# Nanobody variants against a GIY-YIG domain-containing protein

The target was a GIY-YIG domain-containing protein, of which the sequence here may cover only one domain. The nanobody's site combined a strand of mixed charged and hydrophobic residues, the end of a helix with its following loop, and a short strand near the C-terminus.

Target sequence: MPSKVALIWSVYILRCADGTLYTGIAKDVDGRLASHNDGAGAKYTRSRLPVRLVFREEVGDHGAALRREIKIKAMAAGEKRELIATAGMPSNRADIKNLSQ

Starting nanobody: EVQLLESGGGLVQPGGSLRLSCAASGFTFSSYDNSWVRQAPGKGPEWVSGIDFYRGRTYYADSVKGRFTISRDNSKNTLYLQMNSLRAEDTAVYYCARTRRFAGRWVLGYRGQGTLVTVSS

Computed backbone of the complex, before any changes:
Amino acid sequence: MPSKVALIWSVYILRCADGTLYTGIAKDVDGRLASHNDGAGAKYTRSRLPVRLVFREEVGDHGAALRREIKIKAMAAGEKRELIATAGMPSNRADIKNLSQ
Amino acid sequence: EVQLLESGGGLVQPGGSLRLSCAASGFTFSSYDNSWVRQAPGKGPEWVSGIDFYRGRTYYADSVKGRFTISRDNSKNTLYLQMNSLRAEDTAVYYCARTRRFAGRWVLGYRGQGTLVTVSS
Repeated sequence: MPSKVALIWSVYILRCADGTLYTGIAKDVDGRLASHNDGAGAKYTRSRLPVRLVFREEVGDHGAALRREIKIKAMAAGEKRELIATAGMPSNRADIKNLSQ
Repeated sequence: EVQLLESGGGLVQPGGSLRLSCAASGFTFSSYDNSWVRQAPGKGPEWVSGIDFYRGRTYYADSVKGRFTISRDNSKNTLYLQMNSLRAEDTAVYYCARTRRFAGRWVLGYRGQGTLVTVSS
């Protein structure tokens, strides 16, 4: 199946060089991260390079991603850090969904 | 294109050790969580171990905890599984897979062709 990935928007969080966090959305998170680090990203990140990816989550269509982004941006800094910290992988196979790729 | 290539499987006696490798290409390896999953003959797939991309925290199924160690080397785009104290029930095809967060849930994504581990006396 071609390119189902190209239709899925993700939300992501970057840690900037000054320790602050930046939230964005993209279809190609890896490409967007590279753009940020090349100085072609957002004004906020341009003065705070380099940036590191610390969280990514596939969401769905563009509107779903925008809504998720709004929720994350509204989080207090501690709440956002907790989201990042608890994004770790499941510890049991009950969370396993699919091996078919 | 995304590729994951497992190697290091083989025939080993109970109590023995093997180290599996997974060479990754076609994506930014250091930006994705990774897992090992196995499938024994006639059974469904079983998640074995995982490592998250940001903090490198490691996670293990109860059946392998204390015997298996997952690790990665981002400079070589390689995921590893050190398997010690192997048992007959560890016999399976082992797959390396990208693990991803989707809508608040963990799902397995791309996987390789697998490498066969046979534990037999």

All structures and outcomes here came from computational prediction of the interface, not from measurement. Each variant was built on and compared with the reference, the best design up to that point. Numbering is sequential along each chain rather than by an antibody scheme, and residues belong to the nanobody unless marked as the target's.

## The CDR loops and the target's strands

The first variant combined S31N in CDR1 with R101L in CDR3. The backbone of S31 had hydrogen-bonded to target R56, while R101 lay against target F55, formed a salt bridge with target E57 and paired backbones with target E58. The modelled interface was essentially unchanged, so the starting design remained the reference. N31 added a contact with target L53, and L101 kept the packing and backbone bond, suggesting that the salt bridge was dispensable or its loss offset.

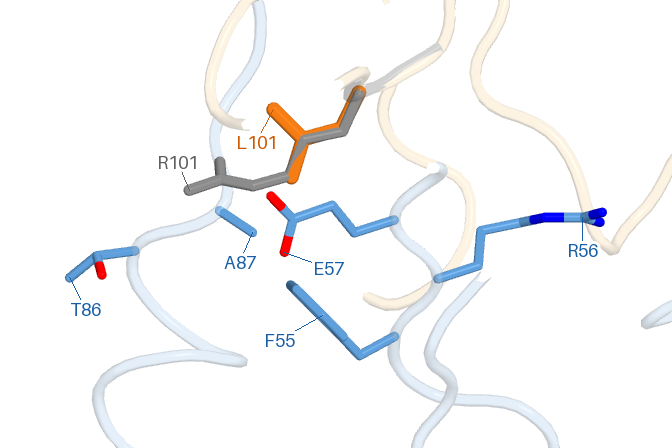
R101L near target F55 and E57, with the old side chain gray, the new one orange and target residues blue. The close-ups each come from a single predicted structure, whose polar contacts are dashed; the discussion ignores those that don't recur across predictions.

I51P, Y54W and G109E came next. I51 had grazed target M89, Y54 had rested against target R52, V54 and I84, and G109 had no steady partner. The modelled interface deteriorated sharply. No reliable pose emerged, leaving no contacts to interpret, although proline might have disturbed the strand leading into CDR2.

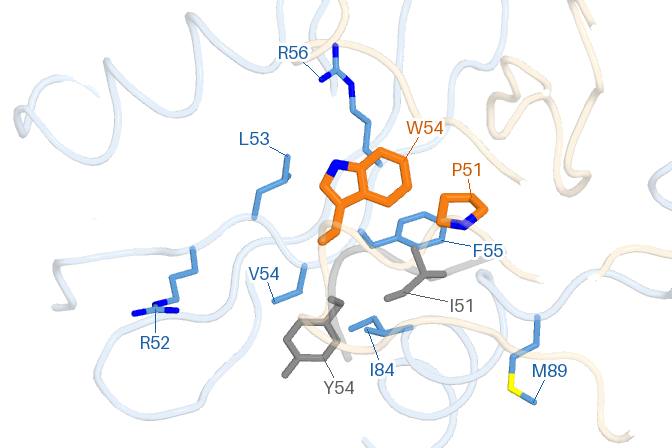
Y54W and I51P, shown with target R52, V54, I84 and M89.

Another variant joined Y54W to S31E and G109T, altering the same packed tyrosine, the serine bonded to target R56 and the unengaged glycine. Again the modelled interface deteriorated greatly, and the nanobody could not be placed with confidence. The shared tryptophan may have been too bulky, but it was never tested alone, and E31 could also have been repelled by target D30.

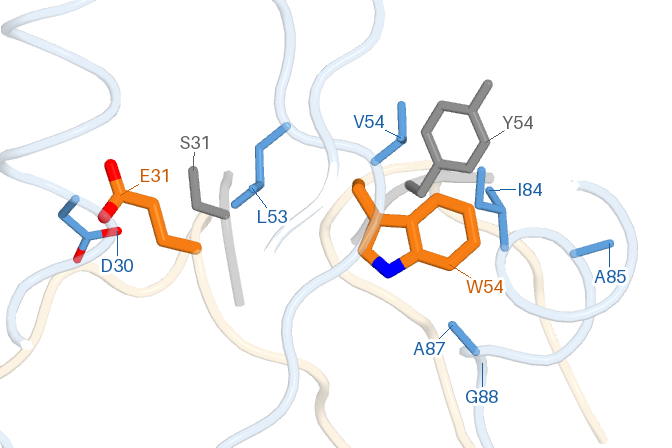
Y54W and S31E, shown with target D30, V54 and I84.

G50P and Y110V replaced a glycine at the fringe of target M89 and a tyrosine then lacking any steady contact. The modelled interface held level, and neither substitution was kept. P50 settled against target M89 and P90 while V110 stayed unengaged, so the added packing brought no evident net benefit.

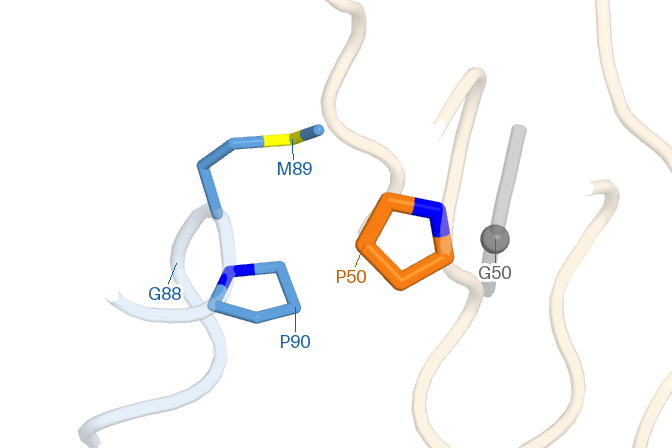
G50P beside target G88, M89 and P90.

G109T was then made alone, giving a side chain to a CDR3 position without a regular partner. The modelled interface improved, and this variant became the reference. T109 met target L99, plausibly through its methyl group. Elsewhere, T28 and S31 gained hydrogen bonds to target D30 and R56 respectively, and V37 replaced W47 against target I96, so a subtle reseating may have contributed.

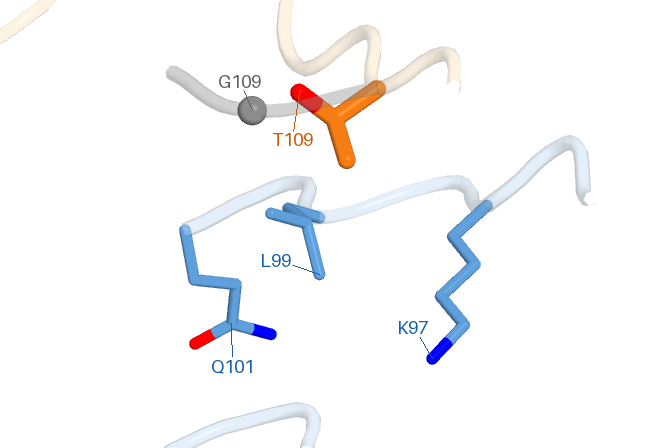
G109T with target K97, L99 and Q101.

S31N was next paired with D52Q. In the new reference S31 hydrogen-bonded to target D30 and R56, and D52 only brushed target M89. There was no appreciable change in the modelled interface, and the reference stood. Q52 reached the backbone of target I84 and lay against target G88, while N31 touched target L53. These gains may have been cancelled by the loss of position 31's side-chain bond to target R56 and of T28's hold on target D30.

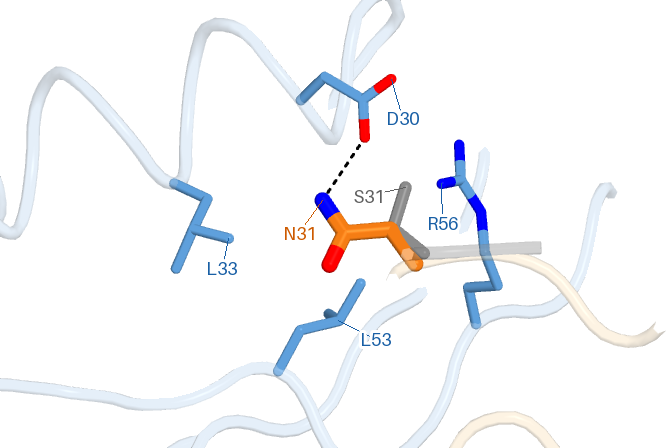
S31N among target D30, L53 and R56.

## CDR3 and its neighbours

F102M and L108Y changed two hydrophobic CDR3 residues. F102 had covered target E58 and V59, and L108 had sat against target P90 and I96 while pairing backbones with target D95 and K97. The modelled interface deteriorated, and the pair was dropped. M102 retained only target E58. Y108 kept the backbone bonds but exchanged target P90 for target M89 and A94. Either the missing ring at 102 or the added bulk at 108 could have loosened the fit.

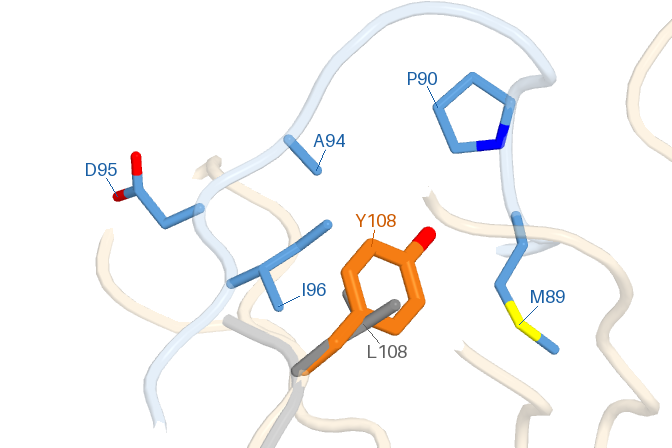
L108Y with target M89, P90, A94 and I96.

R101L returned alongside N34M. N34 had marginal contact with target M89, and R101, though salt-bridged to target E57, lay close to the positive target R68. With this pair the modelled interface improved, and both substitutions entered the reference. L101 preserved the packing against target F55 and E57 and the backbone bond, M34 had no steady contact, and T109 gained target K97. Relief of charge repulsion is a plausible reason, but an internal effect of M34 cannot be excluded.

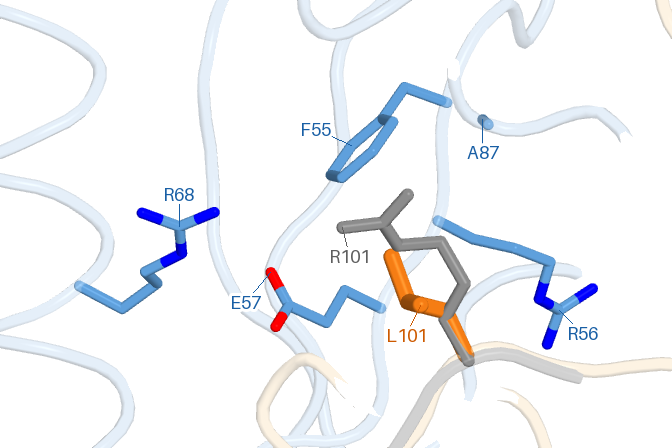
R101L with target F55, E57 and R68.

Y59M, W106Q and V107K were introduced together. Y59 had lain over target G88 and M89, W106 had spanned target A87, G88, P90 and A94, and V107 had touched target K97. The result was a deterioration of the modelled interface, and none was retained. M59 packed only against target M89, Q106 only against target P90, and K107 scarcely reached target D95. L108 also lost its backbone bond to target K97. Removing two aromatic faces probably left the loop less well covered, though the three effects were not separated.

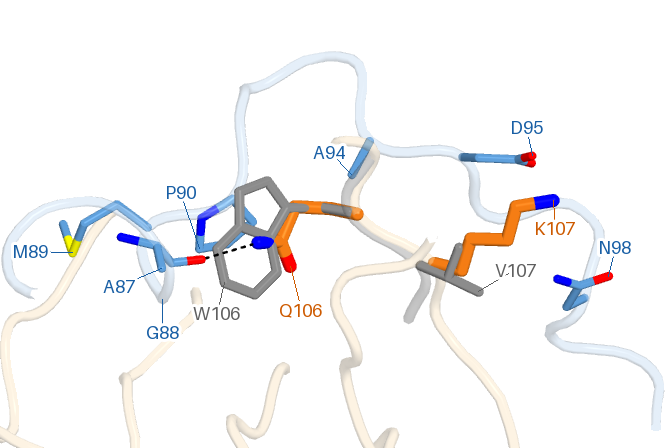
W106Q and V107K near target A87, G88, P90 and D95.

## The target loop around G88 and the adjoining surface

D33N alone removed the charge from a CDR1 residue that rested on target M89. The modelled interface stayed about the same, and the reference was retained. N33 made only a glancing contact with target A87, suggesting that neither the charge nor the old packing mattered much here.

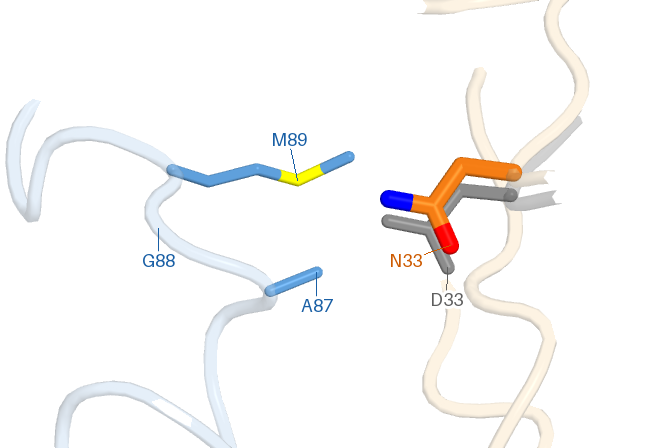
D33N beside target A87, G88 and M89.

D33N was then combined with Y59W and T109G. D33 had contacted target M89, Y59 target G88 and M89, and T109 target K97 and L99. The modelled interface improved markedly, and all three were carried forward. N33 now hydrogen-bonded to the backbone of target A87 and met target G88, W59 covered the same residues as the tyrosine, and the restored G109 largely let go of its partners. A broader ring may suit the exposed backbone at a target glycine. However, D33N had been neutral alone and threonine at 109 had helped earlier, so the gain can be assigned only to the combination.

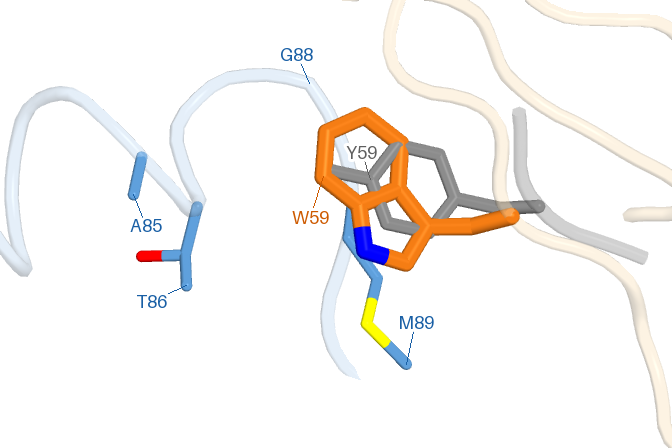
Y59W with target A85, T86, G88 and M89.

F53Y and L101Y placed two tyrosines along one target strand, where F53 had contacted target L53, V54 and R56, and L101 target F55 and E57. A large deterioration of the modelled interface followed, and the variant was set aside. Y53 bonded to the backbone of target V54 and F55 but packed only against target V54, while Y101 kept the leucine's contacts. S31 lost its side-chain hydrogen bonds. Accommodating the hydroxyl at 53 may have displaced CDR1, though Y101 could share responsibility.

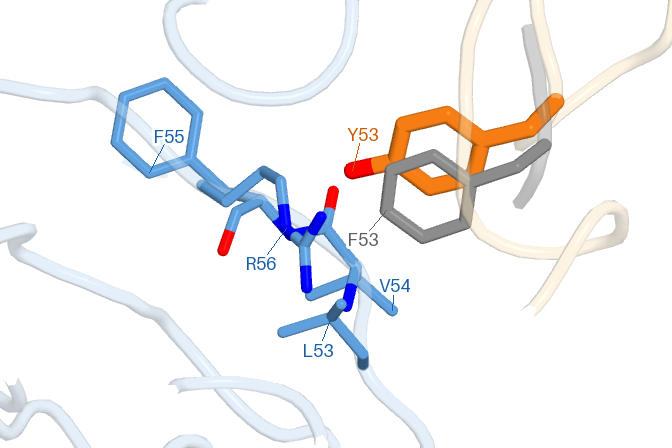
F53Y along target L53, V54, F55 and R56.

G50Y and V107Y enlarged two residues at the margin of contact, G50 near target G88 and V107 near target D95 and K97. The modelled interface deteriorated substantially, leaving the reference in place. Y50 lay across target G88, M89 and P90 and bonded to the loop's backbone, whereas Y107 hardly engaged. N33 lost its packing against target G88, so the new ring at 50 may have crowded an already fitted loop.

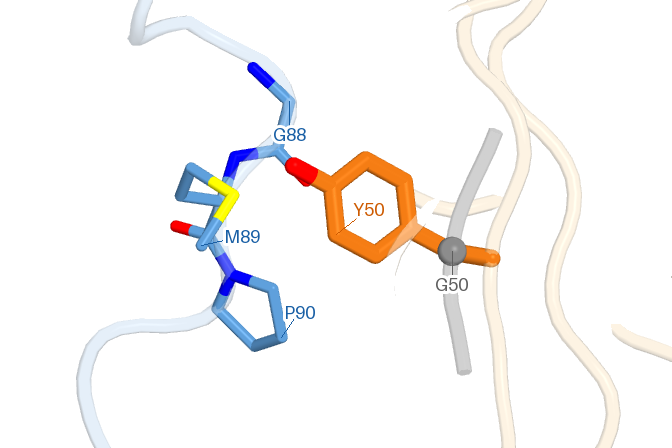
G50Y beside target G88, M89 and P90.

## CDR1 and its surroundings

S35N slightly enlarged a residue that only skimmed target P90. The modelled interface deteriorated steeply, and serine was kept. N35 made little contact itself, just grazing target G88, but N33 lost its bond to target A87 and other contacts were traded. The local contacts do not explain so large an effect; a small residue may be needed here to position its neighbours.

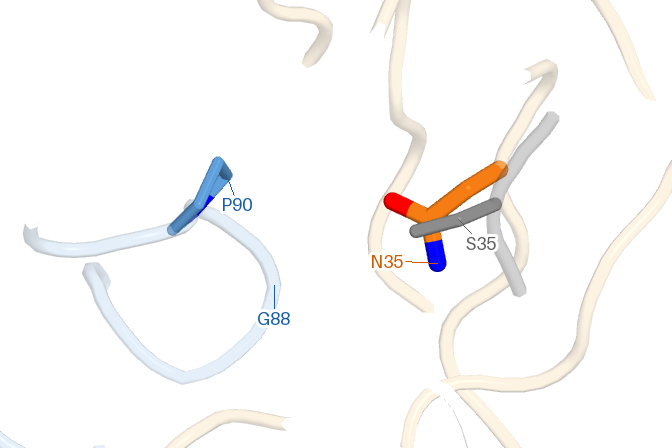
S35N near target G88 and P90.

S31D put a carboxylate where serine had hydrogen-bonded to target D30 and R56. This caused the modelled interface to deteriorate severely, and it was not adopted. D31 touched target L53 but made none of the serine's bonds and sat close to the negative target D30. Repulsion and the loss of a hydrogen-bond donor are likely causes, consistent with the earlier tolerance of variants carrying neutral asparagine.

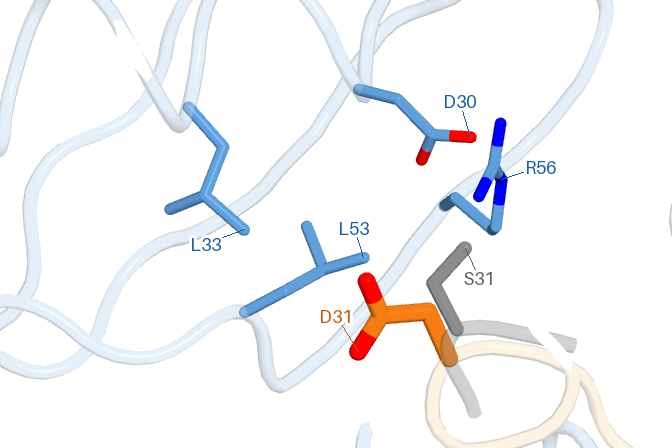
S31D among target D30, L53 and R56.

S35F, W59V and L101D altered the serine near target P90, the ring over target G88 and M89, and the leucine against target F55 and E57. The modelled interface deteriorated heavily, and the reference stood. In a shifted pose, F35 and V59 both met target M89, while D101 lost the leucine's packing and its backbone bond to target E58. An acid probably suited this acidic stretch poorly, but the size changes at 35 and 59 may also have moved the nanobody.

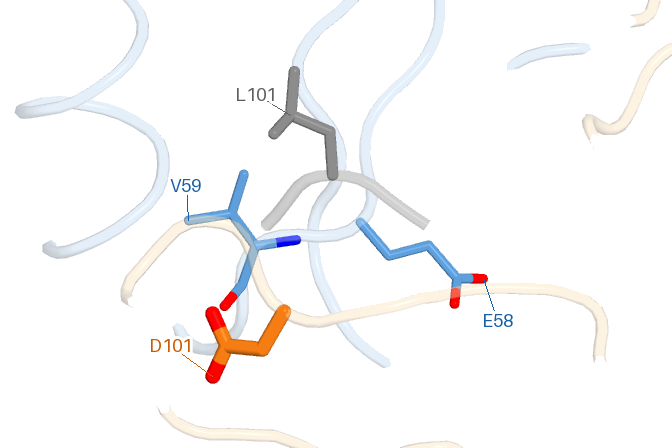
L101D near target E58 and V59, with the old binder laid onto the new pose.

## The whole interface

The best design was the variant that introduced D33N, Y59W and T109G. It differed from the start by D33N, N34M, Y59W and R101L, and its modelled interface was much improved and confidently predicted.

Best design: EVQLLESGGGLVQPGGSLRLSCAASGFTFSSYNMSWVRQAPGKGPEWVSGIDFYRGRTWYADSVKGRFTISRDNSKNTLYLQMNSLRAEDTAVYYCARTRLFAGRWVLGYRGQGTLVTVSS

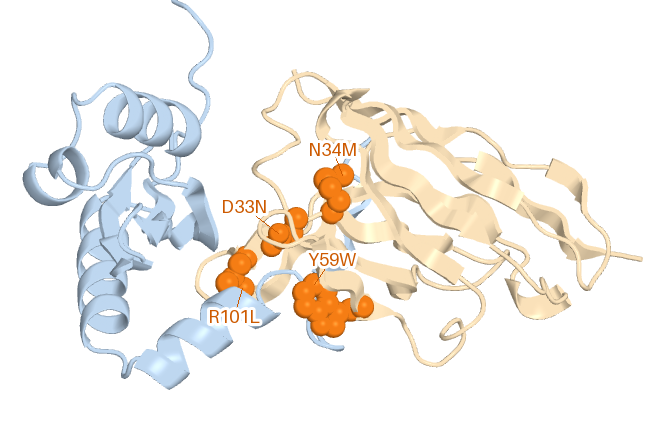
The whole complex, with the target pale blue, the nanobody pale orange and side chains that differ from the start as orange spheres.

Along the target strand from R52 to E58, the predictions favored hydrophobic packing by F53, Y54, L101 and F102, supported by backbone pairing and a salt bridge from R100 to target E58. Beside target D30, they favored a small neutral hydrogen-bond donor at 31. The target loop around G88 was best served by broad aromatic faces at 59 and 106, asparagine at 33 to bond with its backbone, and small residues at 35 and 50. L108 and Y110 held the target's C-terminal strand through packing and backbone bonds.

The clearest things to avoid were aspartate at 31 and asparagine at 35, each tested alone. Tryptophan at 54, tyrosine at 50, 53 or 108, aspartate at 101 and loss of the rings at 59 and 106 appeared only in disfavored combinations, and so remain suspects. Additional contacts did not reliably improve the predicted interface, especially when existing hydrogen bonds were lost with them.